The target is the Tsr0427 protein from Cyanophyceae.

Target sequence: MISKCFDDGPANVILDLSKIEFIDSSGLGILVQLAKKAQERQGQLQIVTNPRVTQTVKLVRLENFLSLQPDLATAIAKISGESPSQ

Starting antibody Fv, with each chain numbered sequentially: VH: QVQLVQSGAEVKKPGSSVKVSCKASGYTFTDYYMHWVRQAPGQGLEWMGWIAPEDGETQYNEKFKGRVTITADKSTSTAYMELSSLRSEDTAVYYCARLAFPRSYWGQGTTVTVSS VL: DIQMTQSPSSLSASVGDRVTITCKASQNIGNLLAWYQQKPGKAPKSLISSFGYLASGVPSRFSGSGSGTDFTLTISSLQPEDFATYFCQQNSRLSDTFGQGTKVEIK

Predicted structure:
Amino acid sequence: MISKCFDDGPANVILDLSKIEFIDSSGLGILVQLAKKAQERQGQLQIVTNPRVTQTVKLVRLENFLSLQPDLATAIAKISGESPSQ
Amino acid sequence: QVQLVQSGAEVKKPGSSVKVSCKASGYTFTDYYMHWVRQAPGQGLEWMGWIAPEDGETQYNEKFKGRVTITADKSTSTAYMELSSLRSEDTAVYYCARLAFPRSYWGQGTTVTVSS
Amino acid sequence: DIQMTQSPSSLSASVGDRVTITCKASQNIGNLLAWYQQKPGKAPKSLISSFGYLASGVPSRFSGSGSGTDFTLTISSLQPEDFATYFCQQNSRLSDTFGQGTKVEIK
């Protein structure tokens, strides 16, 4: 019930994938669905990633559709509208 | 609005080279790969290669390795494809394309005719 | 390289017909397949992106289905503007490969 987290609360979600070793096309499809649902609710999906996940996302051309962040602090800053430390 | 505008048609002799330009507008040029794809008359689409404009990284279809060079100029948001040692079978329409999710954008095409 | 095989190579249909075009990949590409429409003398136009994602502005009569190696483009009710050639493309590699195309002609 992935869509349940969008029903009653704020439309913004942070998904932490920093510890994931592998993501396949099914997982990528779920990320696309979540990003689309967030957009429909005028919110954001922010994804905390690692080099392996980032590479996979780039190879399948999703890096400009998904919002990938190097760490949780950066993801939180994106949702709040604050600029992270340079 | 994303636009890819290519240089005009070319007529070339065998053994010569052609360089096609593709000027991008309506998006951040360095954020996306630029692909080159050609289509011979009555034929399907054939991928030639891509460039990452940010750092100049390229990958080429091995069929064209040694004859194709793809470059990009970040200051003008323009990609180029140069094909050398032209043959009659290189007669085709050449497209630049931003092939990305959720939608791809294509240039209008550049007709290159190779004839003696 | 991943080879993409379309069938049929051409078909004739009437306005209002349901049209299906198939695309087979030589290896598993998950749901990472796109479909394009091309009219004579024009560049290809996006219809369907990976995961069956309908491109903005494309009519809902177009849909993409399948995963793994077998994929189908469906036009639920063919319209006069749909007479064109259709290509599939794998999106699992940046080294693009395309199907040979399927020409849809008016009967």

All structures and effects on binding described here are computed, not measured.

## Step 1: Four substitutions across three loops

VH receives isoleucine in place of Leu99 and serine in place of Ala100, and VL receives tyrosine in place of Asn31 and glutamine in place of Asn91. The modelled interface is about as good as before, so the starting design remains the reference, the best design so far.

VL Tyr31 now rests against the target's Ser25 and Ser26, and VH Ile99 and VL Gln91 against its Arg61. However, that arginine loses hydrogen bonds to the backbone at VH positions 99 and 101. The gains and losses may cancel.

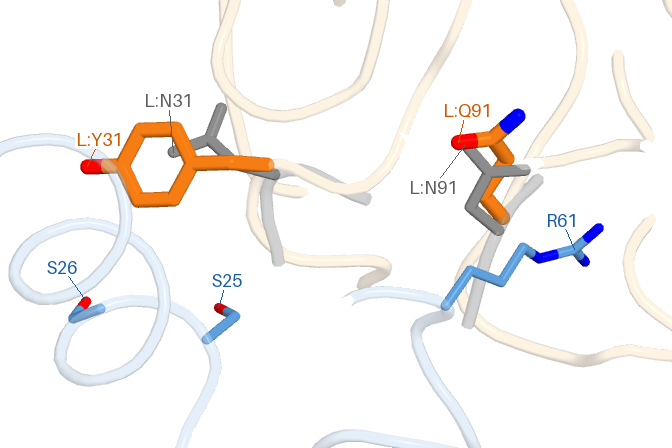
Glutamine in place of VL Asn91 and tyrosine in place of VL Asn31, with old side chains gray, new ones orange, and target Ser25, Ser26 and Arg61 blue. These views use one predicted model apiece and draw its polar contacts as dashes; the discussion ignores those that don't recur across predictions.

## Step 2: Glycine at VL 31

With glycine in place of VL Asn31, the modelled interface improves, and this design becomes the reference.

The asparagine, in CDR-L1, only grazes target Ser25, whereas glycine hydrogen-bonds to it through the backbone. Having no side chain, glycine may let the loop settle closer to the helix. That apparently outweighs a lost contact between VL Phe51 and target Leu62.

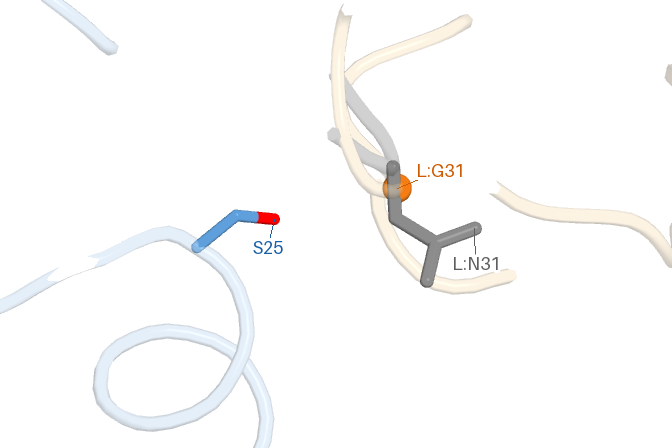
Glycine in place of VL Asn31, with target Ser25.

## Step 3: Two positions in CDR-H3

VH takes isoleucine in place of Leu99 and glutamine in place of Arg103. The modelled interface improves, and both substitutions carry forward.

Position 99 trades a backbone hydrogen bond to target Arg61 for packing against it, which may suit isoleucine's branched shape. Position 103 has no stable target contact either way, though it sheds a positive charge. This step cannot separate the two effects.

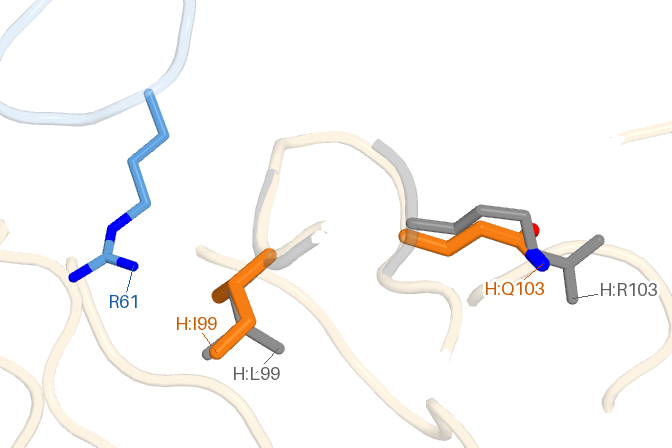
Isoleucine in place of VH Leu99 and glutamine in place of VH Arg103, with target Arg61.

## Step 4: Glutamate at VL 94

Glutamate in place of VL Leu94 makes the modelled interface deteriorate, so the reference stands.

In CDR-L3, the leucine lies against target Leu59 and Arg61. Glutamate keeps only the Leu59 contact, and VH Ile99 also loses its packing with the arginine. An acid near arginine looks attractive, but no new salt bridge forms to offset the lost packing.

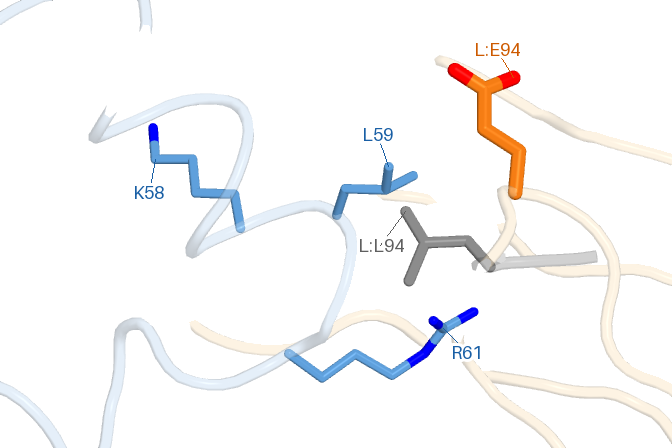
Glutamate in place of VL Leu94, with target Lys58, Leu59 and Arg61.

## Step 5: CDR-H1 and all three VL loops

This step combines isoleucine in place of VH Met34 with tyrosine in place of VL Gly31, phenylalanine in place of VL Tyr53 and serine in place of VL Asn91. The modelled interface deteriorates, and none is kept.

VL Tyr31 touches target Ser25 but lacks glycine's backbone hydrogen bond, and VL position 53 loses target Phe65. Either loss could matter, despite new packing by VL Leu32 and Phe51. The other two substituted positions make little or no contact.

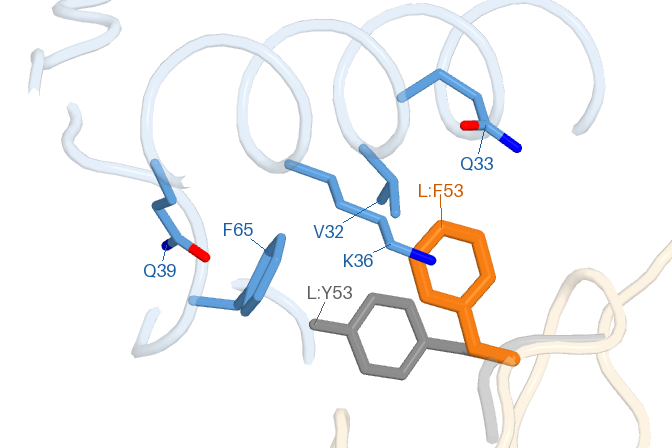
Phenylalanine in place of VL Tyr53, with target Val32, Gln33, Lys36, Gln39 and Phe65.

## Step 6: VH 33 with three VL positions

Glutamate in place of VH Tyr33 comes with phenylalanine in place of VL Tyr53, glutamine in place of VL Asn91 and glycine in place of VL Arg93. The modelled interface deteriorates sharply, and the set is dropped.

VH Glu33 gains a salt bridge to target Arg61, but that arginine loses its backbone hydrogen bond from VL position 93 and its packing with VH Ile99 and VL Leu94. The charge pair seems too little to compensate. VL Phe53 retains the tyrosine's packing.

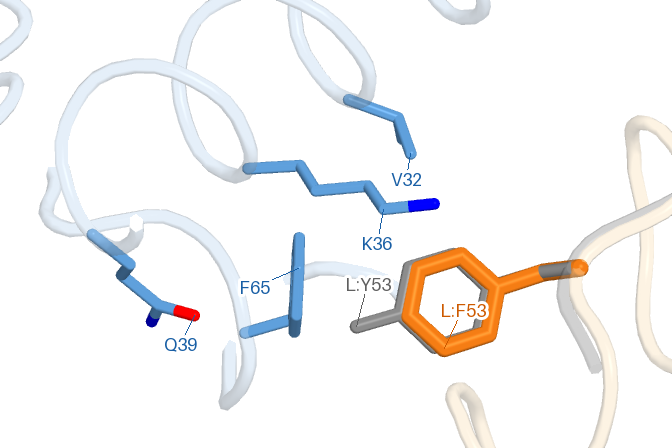
Phenylalanine in place of VL Tyr53, with target Val32, Lys36, Gln39 and Phe65.

## Step 7: Threonine at VH 103

Threonine in place of VH Gln103 leaves the modelled interface essentially unchanged, and the reference keeps glutamine. Neither residue holds a contact with the target, which probably explains the tolerance.

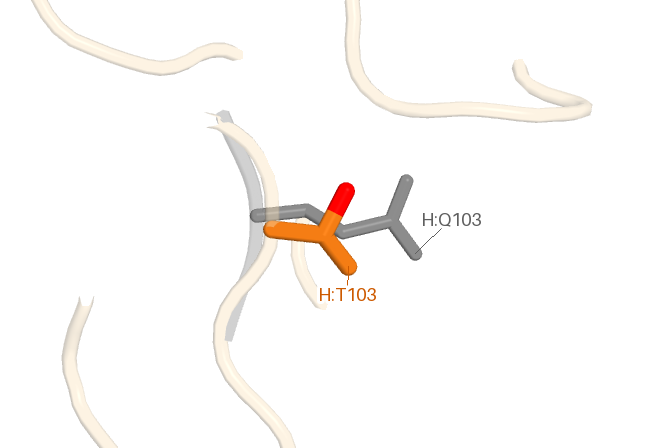
Threonine in place of VH Gln103, with no target residue near enough to draw.

## Step 8: Lysine at VL 32

With lysine in place of VL Leu32, the modelled interface deteriorates greatly, so leucine stays.

This CDR-L1 leucine makes a hydrophobic contact with target Val60. The lysine variant cannot be placed reliably on the target, so its contacts are unknown. Burying a charge against valine is a plausible cost.

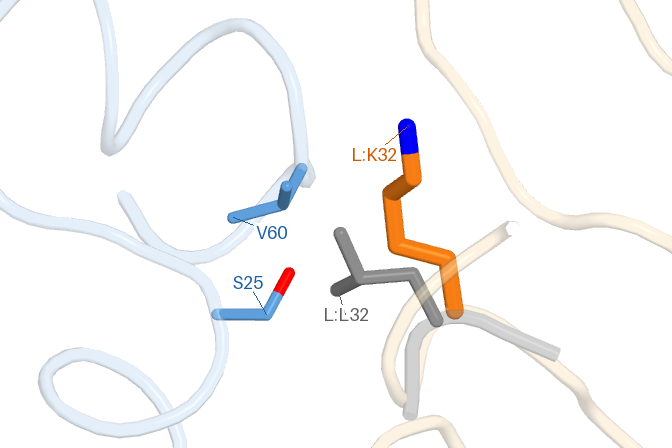
Lysine in place of VL Leu32, with target Ser25 and Val60.

## Step 9: VH 99 and VL 94 together

Leucine in place of VH Ile99 is paired with glutamate in place of VL Leu94. The modelled interface deteriorates severely, and the reference holds.

Both positions stop packing against target Arg61, which also loses its hydrogen bond to the backbone of VL Arg93. The drop is larger than with the glutamate alone in step 4, suggesting that isoleucine serves VH position 99 better, at least in this setting.

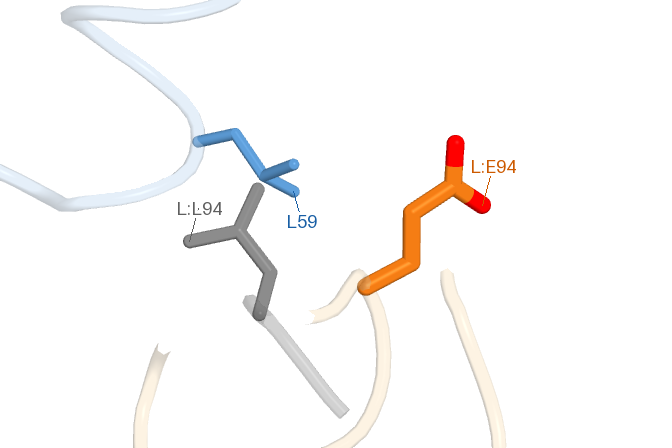
Glutamate in place of VL Leu94, with target Leu59 and the old binder overlaid on the new pose.

## Step 10: Four positions in four loops

Tryptophan in place of VH Ile99 joins methionine in place of VL Gly31, phenylalanine in place of VL Tyr53 and tryptophan in place of VL Arg93. The modelled interface deteriorates by a wide margin, and all are discarded.

The predicted arrangement is too uncertain for contacts to explain this. Bulky tryptophans at two positions that meet target Arg61 could crowd the site, but no single substitution can be blamed.

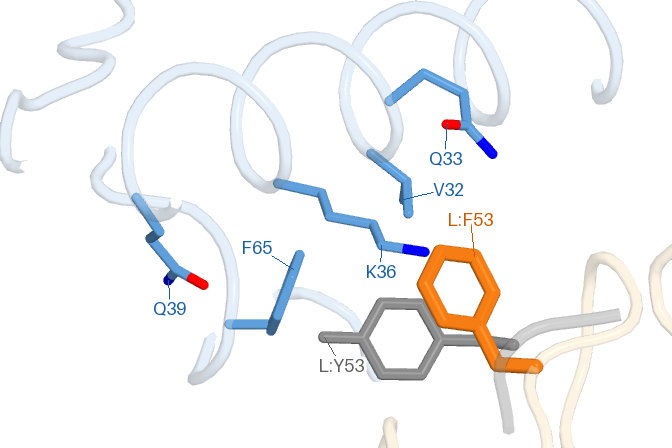
Phenylalanine in place of VL Tyr53, alongside target Val32, Gln33, Lys36, Gln39 and Phe65.

## Step 11: VH 32 and VL 51

With asparagine in place of VH Tyr32 and serine in place of VL Phe51, the modelled interface deteriorates steeply. Neither carries forward.

In the reference, the tyrosine leans on target Asn64, while the CDR-L2 phenylalanine covers a nonpolar helical patch formed by target Leu28, Gly29 and Val32. Neither small polar replacement keeps a stable contact, and the antibody sits differently. One or both rings probably help set its orientation.

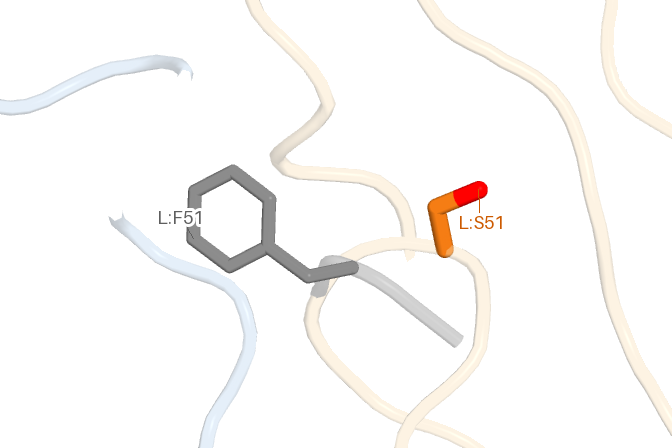
Serine in place of VL Phe51, with the old binder overlaid on the new pose and no target residue near enough to draw.

## Step 12: Two substitutions in each chain

VH gets glutamine in place of Tyr32 and tryptophan in place of Ala100, while VL gets threonine in place of Gly30 and aspartate in place of Asn91. The modelled interface deteriorates sharply, leaving the reference as it is.

The antibody adopts another orientation. VH Trp100 lies on target Leu28, Gly29 and Val32, the patch VL Phe51 covers in the reference, and VL Asp91 forms a salt bridge with target Lys36. Appealing individual contacts can belong to a poorer overall fit.

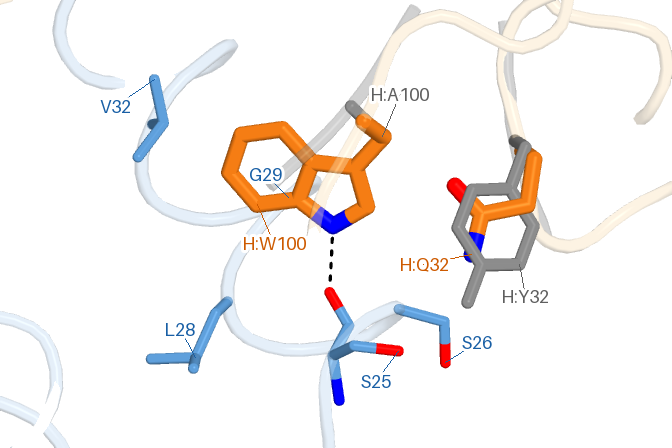
Tryptophan in place of VH Ala100 and glutamine in place of VH Tyr32, with target Ser25, Ser26, Leu28, Gly29 and Val32 and the old binder overlaid on the new pose.

## Step 13: Glutamates at VH 32 and 103

VH takes glutamate in place of both Tyr32 and Gln103. The modelled interface deteriorates, and the pair is set aside.

VH Glu32 hydrogen-bonds to target Asn64 but sits near the like charge of target Glu63, while VH Glu103 makes no lasting contact. Backbone hydrogen bonds from VH Asp31 to target Asn64, and from VH Phe101 and VL Arg93 to target Arg61, disappear. New bonds to that arginine from VH Ile99 and VL Asn91 apparently fall short of compensating.

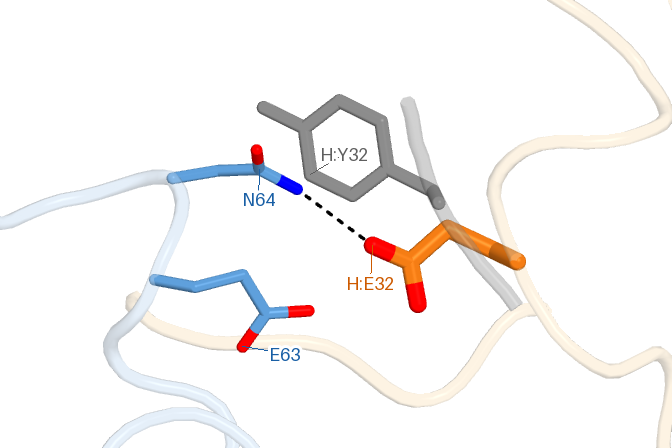
Glutamate in place of VH Tyr32, with target Glu63 and Asn64.

## Step 14: Glutamates at VH 32 and 33

With glutamate in place of both VH Tyr32 and Tyr33, the modelled interface holds roughly level, and the reference is retained.

In CDR-H1, Glu32 behaves as in step 13, and Glu33 finds no steady partner. The hydrogen bonds rearrange similarly, except that VL Arg93 keeps its bond to target Arg61. That may help explain the milder result, although VH Pro102 loses contact with target Phe65.

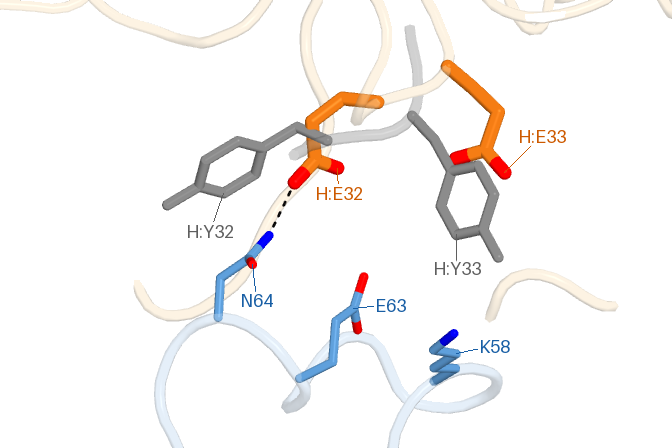
Glutamate in place of VH Tyr32 and Tyr33, with target Lys58, Glu63 and Asn64.

## Step 15: Four acidic residues

Glutamate in place of each of VH Tyr32, VH Tyr33 and VL Leu94 is combined with aspartate in place of VH Ala100. The modelled interface improves, and all four enter the reference.

VH Glu33 now forms a salt bridge with target Arg61. VH Asp100, replacing an alanine that only brushes that arginine, joins VH Glu32 in hydrogen-bonding to target Asn64. VL Glu94 again packs only against target Leu59. Target Arg61 exchanges hydrogen bonds with VH Phe101 and VL Arg93 for ones with VH Ile99 and VL Asn91, and VL Arg93 bonds to the backbone of target Lys58.

The VH glutamate pair is neutral by itself and VL Glu94 alone is unfavorable, so the gain likely comes from VH Asp100 or from the combination. The aspartate is never tested alone.

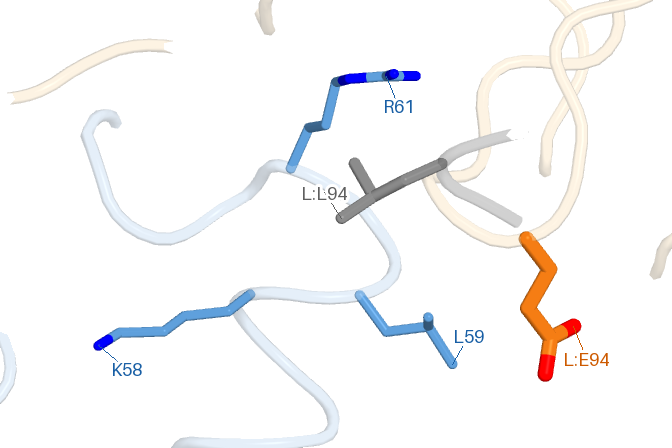
Glutamate in place of VL Leu94, alongside target Lys58, Leu59 and Arg61.

## What this target wants from a binder

The best design overall is that of step 15, which also carries the substitutions of steps 2 and 3. Its interface is predicted with confidence and is far better than the starting one.

Final sequences: VH: QVQLVQSGAEVKKPGSSVKVSCKASGYTFTDEEMHWVRQAPGQGLEWMGWIAPEDGETQYNEKFKGRVTITADKSTSTAYMELSSLRSEDTAVYYCARIDFPQSYWGQGTTVTVSS VL: DIQMTQSPSSLSASVGDRVTITCKASQNIGGLLAWYQQKPGKAPKSLISSFGYLASGVPSRFSGSGSGTDFTLTISSLQPEDFATYFCQQNSRESDTFGQGTKVEIK

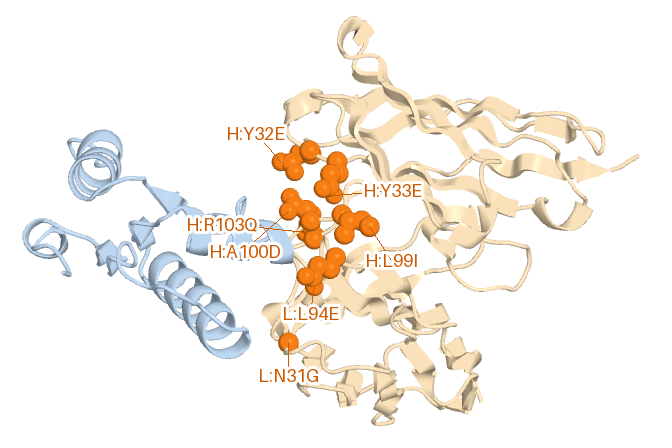
The final complex, with the target pale blue, the binder pale orange and side chains that differ from the start as orange spheres.

The predictions favor surrounding target Arg61 with both charge and packing: salt bridges from VH Glu33 and VL Asp96, a hydrogen bond from VL Asn91, and the branched side chain of VH Ile99. Nearby, VH Glu32 and Asp100 offer hydrogen bonds to target Asn64, and the long, positive VL Arg93 pairs with target Glu63. The added acids are favored as a set.

They also favor hydrophobic cover for the target's nonpolar surface. VL Phe51 lies over target Leu28, Gly29 and Val32, and VL Leu32 meets target Val60. VH Phe101, VH Pro102 and VL Tyr53 gather around target Phe65. At VL position 31, glycine is preferred, with its backbone bonded to target Ser25.

The predictions argue against lysine at VL position 32, against swapping both the VH Tyr32 and VL Phe51 rings for small polar groups, and against giving up packing on target Arg61 without new bonds in return. The combinations that put tryptophan into CDR-H3 also fare poorly, though its own share is unknown.